Researcher: The target is an RNA-binding S4 domain-containing protein from Prochlorococcus: MKLDQFLKFMGIVQTGGEAKMIINSGKISVNGMVEKRRGRKLIDGDQISFANETYIVPNSDPLGRKLARSEK

The starting antibody Fv is: VH: QVQLQQPGAELVMPGASVKLSCKASGYSFTNSTMHWVKQRPGEGLEWIGEIMPLVDLTNDNQKFKGKATLTVDKSSSTAYMQLSSLTSEDSAVYYCARPGRRRGRPGGLQYWGQGTSVTVSS VL: DIQMTQSPSSLSASLGGKVTITCKASQDVDYEVAWYQHKPGKGPRLLIHYTSYLAPGIPSRFSGSGSGRDYSFSISNLEPVDIATYYCLQEDDTGTFGAGTKLELK

In silico complex, binder last:
Amino acid sequence: MKLDQFLKFMGIVQTGGEAKMIINSGKISVNGMVEKRRGRKLIDGDQISFANETYIVPNSDPLGRKLARSEK
Amino acid sequence: QVQLQQPGAELVMPGASVKLSCKASGYSFTNSTMHWVKQRPGEGLEWIGEIMPLVDLTNDNQKFKGKATLTVDKSSSTAYMQLSSLTSEDSAVYYCARPGRRRGRPGGLQYWGQGTSVTVSS
Amino acid sequence: DIQMTQSPSSLSASLGGKVTITCKASQDVDYEVAWYQHKPGKGPRLLIHYTSYLAPGIPSRFSGSGSGRDYSFSISNLEPVDIATYYCLQEDDTGTFGAGTKLELK
Repeated sequence: MKLDQFLKFMGIVQTGGEAKMIINSGKISVNGMVEKRRGRKLIDGDQISFANETYIVPNSDPLGRKLARSEK
Repeated sequence: QVQLQQPGAELVMPGASVKLSCKASGYSFTNSTMHWVKQRPGEGLEWIGEIMPLVDLTNDNQKFKGKATLTVDKSSSTAYMQLSSLTSEDSAVYYCARPGRRRGRPGGLQYWGQGTSVTVSS
Repeated sequence: DIQMTQSPSSLSASLGGKVTITCKASQDVDYEVAWYQHKPGKGPRLLIHYTSYLAPGIPSRFSGSGSGRDYSFSISNLEPVDIATYYCLQEDDTGTFGAGTKLELK
């Protein structure tokens, strides 16, 4: 799942525009390192940090398939 | 109950600037972005930009770069849009709008102000 | 710089009928298309968000569909209160409204 899709799925942002805005501004870290690419591919166990909160990408699950907007 | 309060009208001189306000109530102001939309008489809607109060970031339509500046005052839960170097092309109704916050999917712009009618005198 | 090409620019239809309005994006917008109703003297009203989801309080005679670049919006069982201008908005990047579709009843 891509970073911007994860942020939308978790409800951290409400649109792709919001995701782009916070990612491109350097407000998102992946595994302790700032990520500025909204298309960053995530794997299970990745740690996403925003606004003093940390989120863990889940192990393979139905949410990943349901969020798999890959049909786009 | 979410409410966005805008002044009804502004009459301004060409070449001047105006700062339009949008006072938010009924939610935690930093929990959502605020969008601004323009409508000239007899024309369609134009998206101007958005501001995220939590991190003080904007996402702007390039067409309005240098024309519109978005800011917020968190202490008063108020979003602002400053329009500079006013011309007759800026005479329009300006809306503020906030997305609906939904679990599991993006929301559209669910909440709208009543709009401020800006008239740039000739 | 995503463009939204909305068609048609105007429609005339009969009470109880159905109309369909389309928007084509200049690139894939990941289902982030919403549809709005706008009547003179009032603020816009959200009808559909995220391609196909009804906004709160919107009757099921409004519907939406699409994927990628191609999105459609329909109103069935047309009523006099549906006389308005309708707009799509993409939100995958900045925001872009379509040019609008003015609906009139015969």

Modeller: Every structure and outcome here is a computed prediction, with no lab measurement behind it.

Researcher: Numbering each chain sequentially, VH L57 rests on the target's M21, S25 and K27. VL D92 has a salt bridge to R38 and backbone hydrogen bonds with R38 and G17. Should I expect VH L57F with VL D92S to boost binding?

Modeller: Yes, a boost is likely, and both replacements carry forward. The pose shifts, and VH F57 lies against the helical residues M21, N24 and S25. VL S92 keeps only the backbone bond to R38, while VH N59 gains a hydrogen bond to K20. The new fit may matter more than the lost contacts, but neither replacement can take the credit alone.

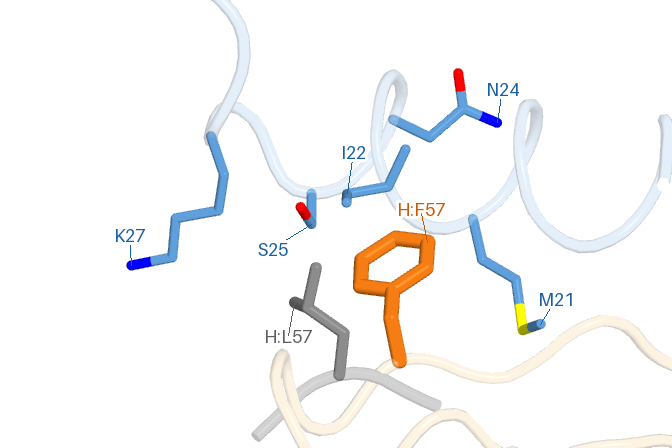
VH L57F beside target M21, N24, S25 and K27, with the old side chain gray, the new one orange and the target blue. In every panel, a dashed line is a polar contact in that particular model; some don't hold up in repeat predictions, and the text doesn't count them.

Researcher: VH G104 has no steady contact, and VH R105 grazes Q14. Does VH G104F with VH R105F raise, lower or preserve predicted binding?

Modeller: It preserves it, so neither is kept. VH F104 packs against F9 and bonds to its backbone, while VH F105 brushes L63. Lost contacts with T15 and G17 may cancel that gain.

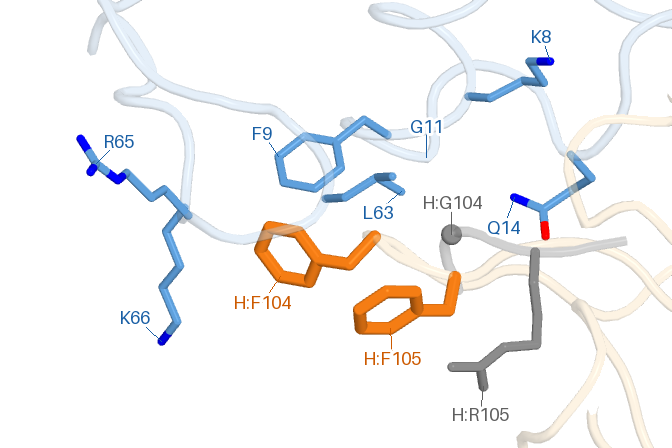
VH G104F and R105F with target F9, Q14 and L63.

Researcher: VH G100, like VH R105, only skims Q14. Does VH G100K with VH R105W impair binding?

Modeller: No, predicted binding is left intact, and the best design so far stands. VH K100 still skims Q14 and VH W105 just reaches R69, so the added bulk seems to find little to grip.

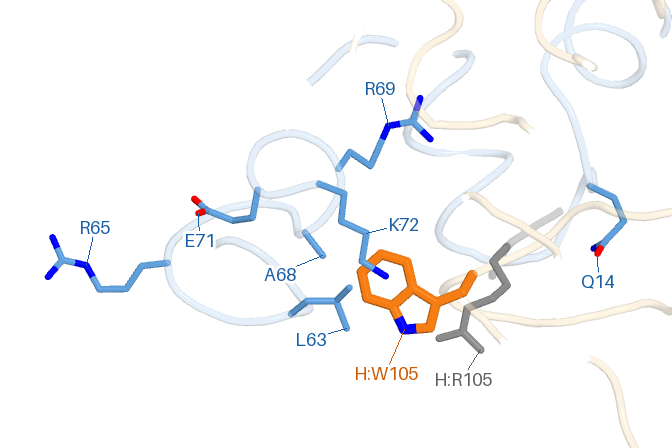
VH R105W with target Q14, L63 and R69.

Researcher: VH N59 hydrogen-bonds to K20 and leans on M21, while VH R103 has no lasting contact. Is the interaction likely to be reinforced by VH N59Q with VH R103Q?

Modeller: No, it is likely undermined, and the pair is dropped. VH Q59 keeps M21 but bonds to the G17 backbone instead of K20, and VH Q103 holds nothing. The longer amide at VH 59 may be a poorer fit for K20.

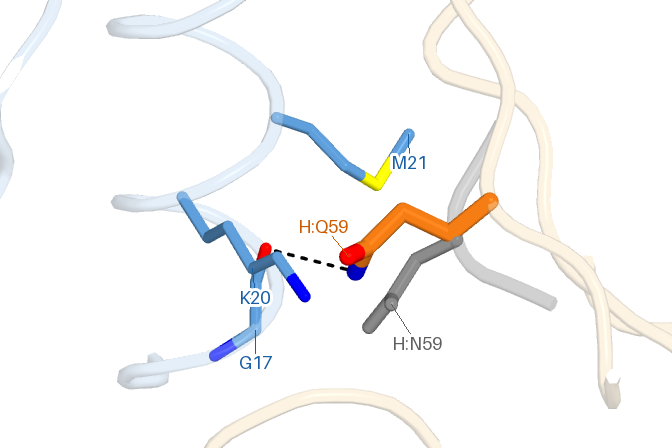
VH N59Q with target G17, K20 and M21.

Researcher: VL E91 sits against T15 and shares a backbone bond with G17. VL S92 bonds through its backbone to R38. Would VL E91N with VL S92Y hurt how the binder sticks?

Modeller: Yes, it's predicted to hurt badly, so both go. VL N91 adds a backbone bond with G16, and VL Y92 adds one with G17 and packs against R38. However, VL D93 loses its salt bridge to R38, and VH N59 its bond to K20. Perhaps the ring disturbs these pairings, or the lost negative charge matters on this basic surface.

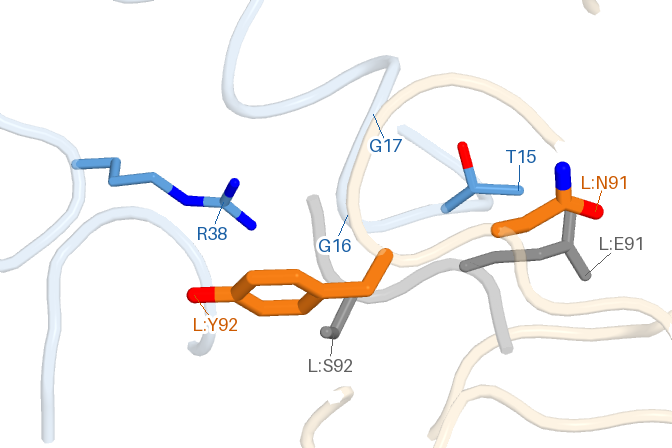
VL E91N and S92Y with target T15, G16, G17 and R38.

Researcher: VH T58 grazes M21, and VL S92 has its bond to R38. Is VH T58I with VL S92M tolerated without loss of affinity?

Modeller: No, predicted affinity falls sharply, and the pair is discarded. No reliable binding arrangement emerges, so contacts can't explain it. A second large side chain faring poorly at VL 92 hints at limited room, though VH I58 could be responsible.

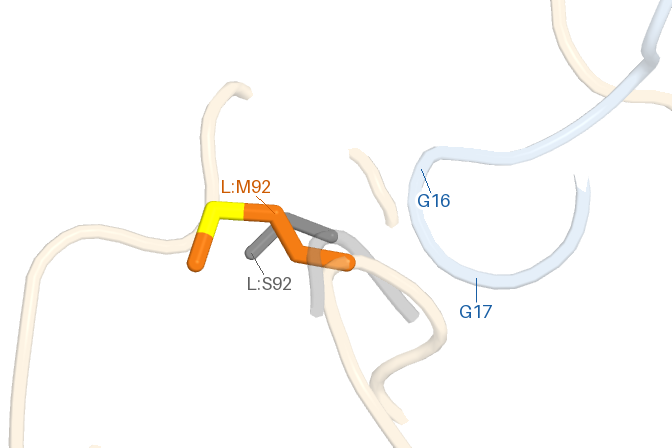
VL S92M with target G16 and G17.

Researcher: VH N59 holds K20 and M21, and VH R101 lightly touches Q14. Should I expect a boost from VH N59T with VH R101K?

Modeller: No, expect a steep decline, and neither is kept. In a shifted pose, VH T59 retains M21 but misses K20, VH K101 skims G11 and Q14, and VH R102 loses its backbone bond to Q14. Threonine may be too short for K20, although the lysine could also contribute.

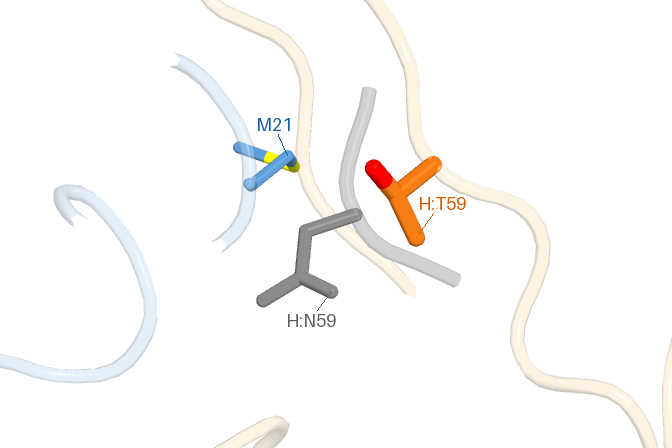
VH N59T with target M21, the old binder laid onto the new pose.

Researcher: Neither VL Y53 nor VL L54 makes steady contact. Does VL Y53L with VL L54Q raise, lower or preserve binding?

Modeller: It is predicted to preserve it, and the best design so far stays. The new residues don't engage the target either, which probably explains the indifference.

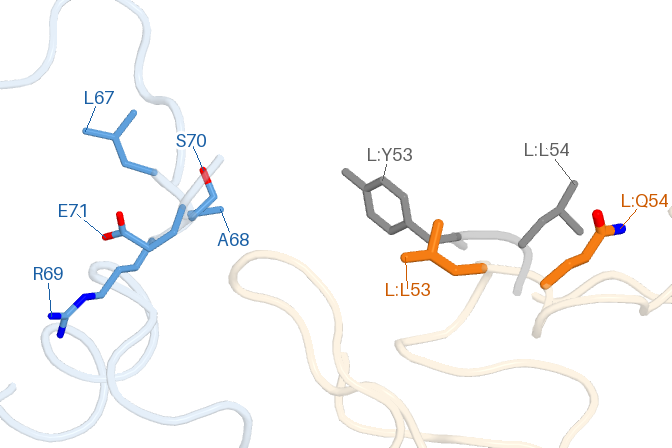
VL Y53L and L54Q with target residues L67 to E71.

Researcher: VH G100 brushes Q14, and VL T94 brushes K20. Does VH G100N with VL T94A impair binding?

Modeller: No, modelled binding is left intact, though the pair isn't adopted. VH N100 gains a backbone bond to Q14, and VL A94 remains at the fringe of K20. An extra hydrogen bond need not help, perhaps because it only replaces one to water.

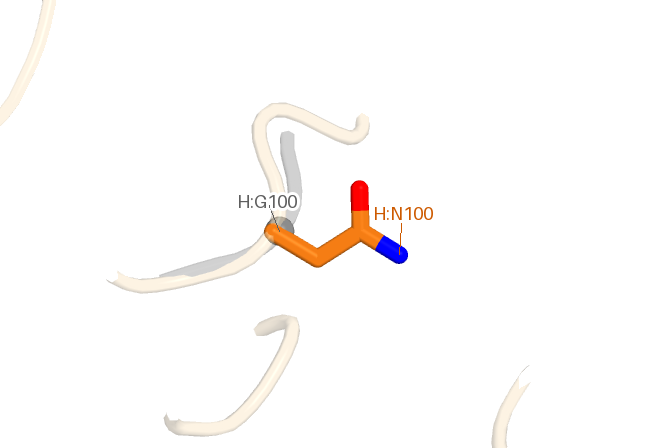
VH G100N, with no target residue close enough to be drawn.

Researcher: VH N59 engages K20 and M21, and VH R102 bonds through its backbone to Q14. Is the interaction likely to be reinforced by VH N59R with VH R102D?

Modeller: No, it is likely undermined severely, so both are dropped. There is no trustworthy pose to inspect. Arginine would put a positive charge near K20, and each substitute at VH 59 has accompanied a decline, though always with a second replacement.

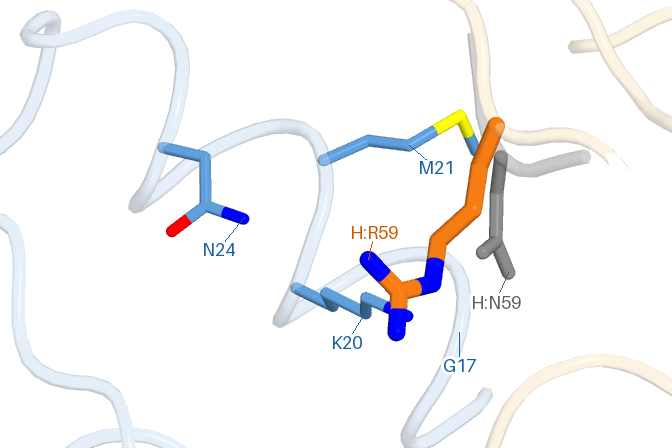
VH N59R with target G17, K20, M21 and N24, the variant laid onto the earlier design's pose.

Researcher: VH L54 grazes F50, and VH F57 covers M21, N24 and S25. Would VH L54R with VH F57L hurt binding?

Modeller: No, there's likely no real effect, and the best design so far is retained. VH R54 has no stable contact, and VH L57 returns to M21, S25 and K27. Either hydrophobic side chain seems to serve there, suggesting that the first step's gain may owe more to VL D92S.

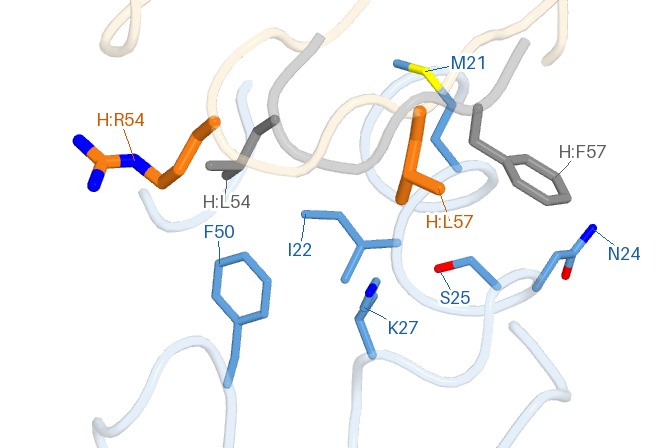
VH F57L and L54R with target M21, N24, S25, K27 and F50.

Researcher: VH P99 just reaches Q14 and E18, and VH R103 holds nothing steadily. Is VH P99N with VH R103I tolerated without loss of affinity?

Modeller: Yes, and predicted affinity even improves, so both carry forward. The pose shifts, with VH N99 packing against Q14 and VH I103 against L67. VH T33 gains hydrogen bonds to E18, and VH R98 and VH R101 engage E71. Removing proline may let CDR-H3 settle differently, and isoleucine suits a leucine neighbour, but their shares can't be separated.

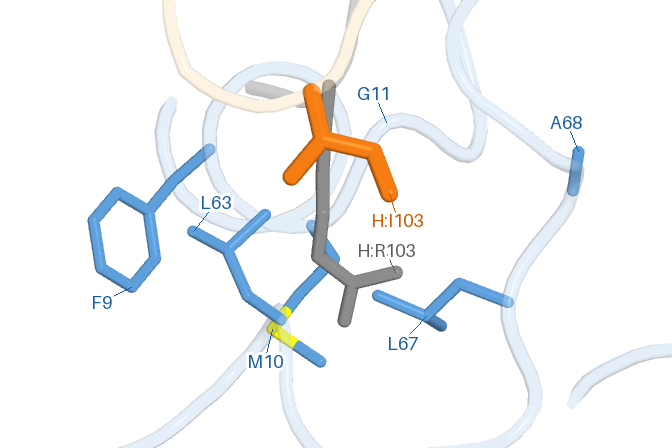
VH R103I with target F9, L63 and L67, the old binder laid onto the new pose.

Researcher: VH P106 rests on Q14. VL E32 has a salt bridge to K8, packs against K8 and T15, and bonds to the G16 backbone. Should I expect VH P106R with VL E32D to boost binding?

Modeller: No, expect a decline, and neither is kept. VL D32 preserves those contacts, but VH R106 only skims Q14, S70 and E71. VH R101 comes off Q14, and VH R98 loses its salt bridge to E71. The arginine may unsettle the loop, though the shorter acid isn't cleared.

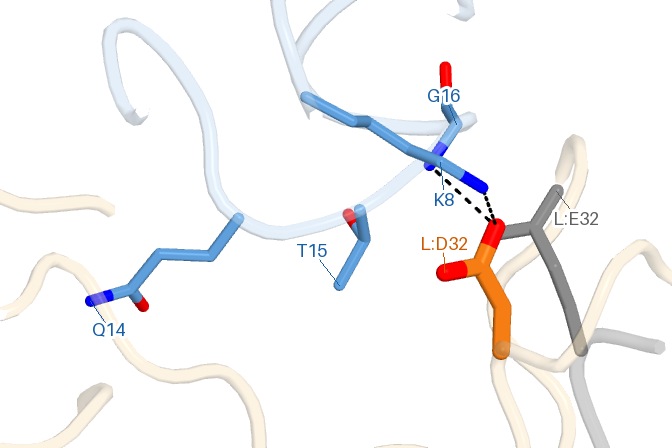
VL E32D with target K8, T15 and G16.

Researcher: VH T33 packs against and hydrogen-bonds to E18. VH R101 lies on Q14 and E71, with backbone-mediated bonds to G11 and E71. Does VH T33I with VH R101Y raise, lower or preserve binding?

Modeller: It lowers predicted binding greatly, and the pair is discarded. No dependable pose remains. Isoleucine lacks a hydroxyl for E18, and tyrosine lacks arginine's charge near E71, so either could be the cause.

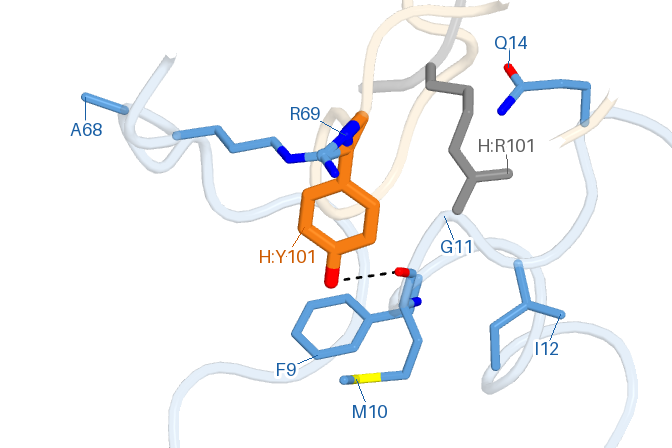
VH R101Y with target G11, I12, Q14 and R69.

Researcher: VH I103 packs against L67, and VH P106 against Q14. Does VH I103E with VH P106E impair binding?

Modeller: No, it is predicted to stay intact, and the best design so far stands. VH E103 loses L67, VH E106 merely brushes Q14, and the salt bridge from VH R98 to E71 goes, while VH N99 gains a bond to E18. The L67 contact thus looks dispensable, unless the acids compensate through attraction to this basic target.

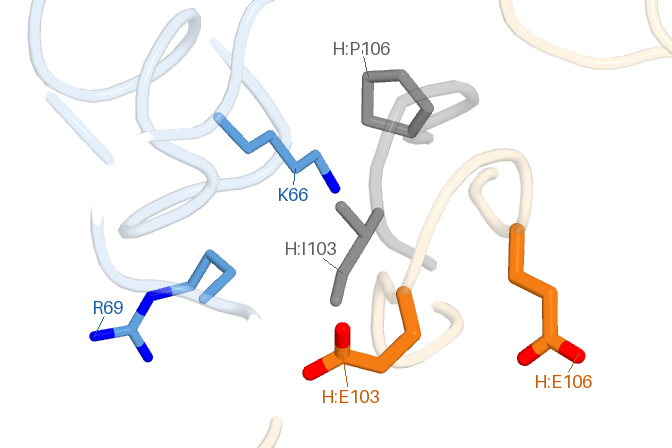
VH I103E and P106E with target K66 and R69, the old binder laid onto the new pose.

Researcher: VH R101 spans G11, Q14 and E71, and VL D93 forms salt bridges with K20 and R38. Is the interaction likely to be reinforced by VH R101K with VL D93A?

Modeller: No, it is likely undermined heavily, so both go. VH K101 keeps only Q14, and VL A93 has just glancing contacts. Lysine retains the charge but apparently not arginine's hydrogen bonding, and alanine can't form salt bridges. Both losses may count.

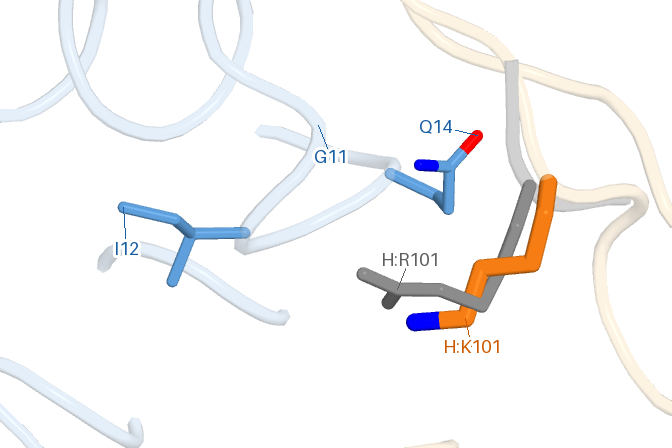
VH R101K with target G11, I12 and Q14, the old binder laid onto the new pose.

Researcher: VH T58 grazes M21, and VH N99 sits against Q14. Would VH T58M with VH N99Y hurt binding?

Modeller: Yes, it's predicted to hurt a great deal, and neither is kept. VH M58 still only grazes M21. VH Y99 reaches T15 as well as Q14, but VH R98 and VH R101 lose bonds to E71. The ring may distort the loop's base, although both substitutes at VH 58 have also accompanied large declines.

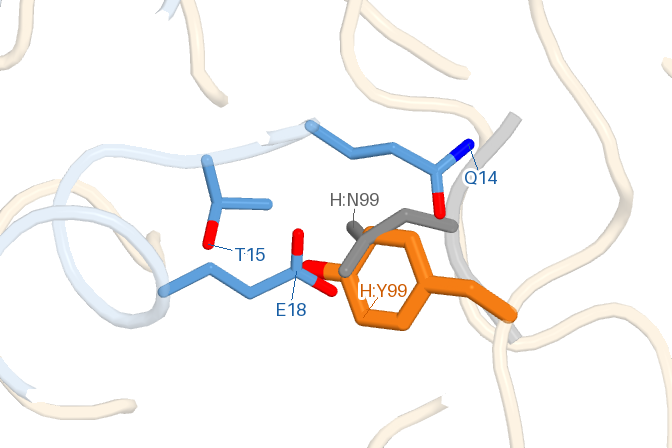
VH N99Y with target Q14, T15 and E18.

Researcher: Which design is best overall?

Modeller: The one carrying VH L57F, VH P99N, VH R103I and VL D92S. Its predicted binding is far better than the start's, with moderate confidence in the interface. Its sequence is: VH: QVQLQQPGAELVMPGASVKLSCKASGYSFTNSTMHWVKQRPGEGLEWIGEIMPLVDFTNDNQKFKGKATLTVDKSSSTAYMQLSSLTSEDSAVYYCARNGRRIGRPGGLQYWGQGTSVTVSS VL: DIQMTQSPSSLSASLGGKVTITCKASQDVDYEVAWYQHKPGKGPRLLIHYTSYLAPGIPSRFSGSGSGRDYSFSISNLEPVDIATYYCLQESDTGTFGAGTKLELK

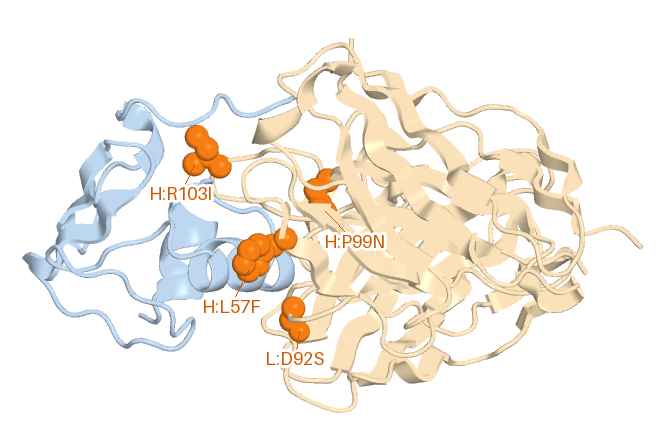
The final complex, with the target pale blue, the binder pale orange and the side chains that differ from the start as orange spheres.

Researcher: What does this target want from a binder?

Modeller: The predictions favor acids facing its basic residues, with VL D30 and VL E32 at K8, and VL D93 at K20 and R38. They favor hydrophobic cover over the M21 helix from VH M52 and a phenylalanine or leucine at VH 57. The preferred polar partners are VH T33 for E18, VH N59 for K20, VH N99 beside Q14, and VH R101 reaching G11, Q14 and E71, with a small serine at VL 92.

Since replacements come in pairs, these assignments are inferences. Added bulk at VH 100, 104 and 105 brings no predicted gain. The predictions discourage large side chains at VL 92 or VH 99, removing the acid at VL 93, and replacing VH T33, T58, N59 or R101, even with a close chemical relative.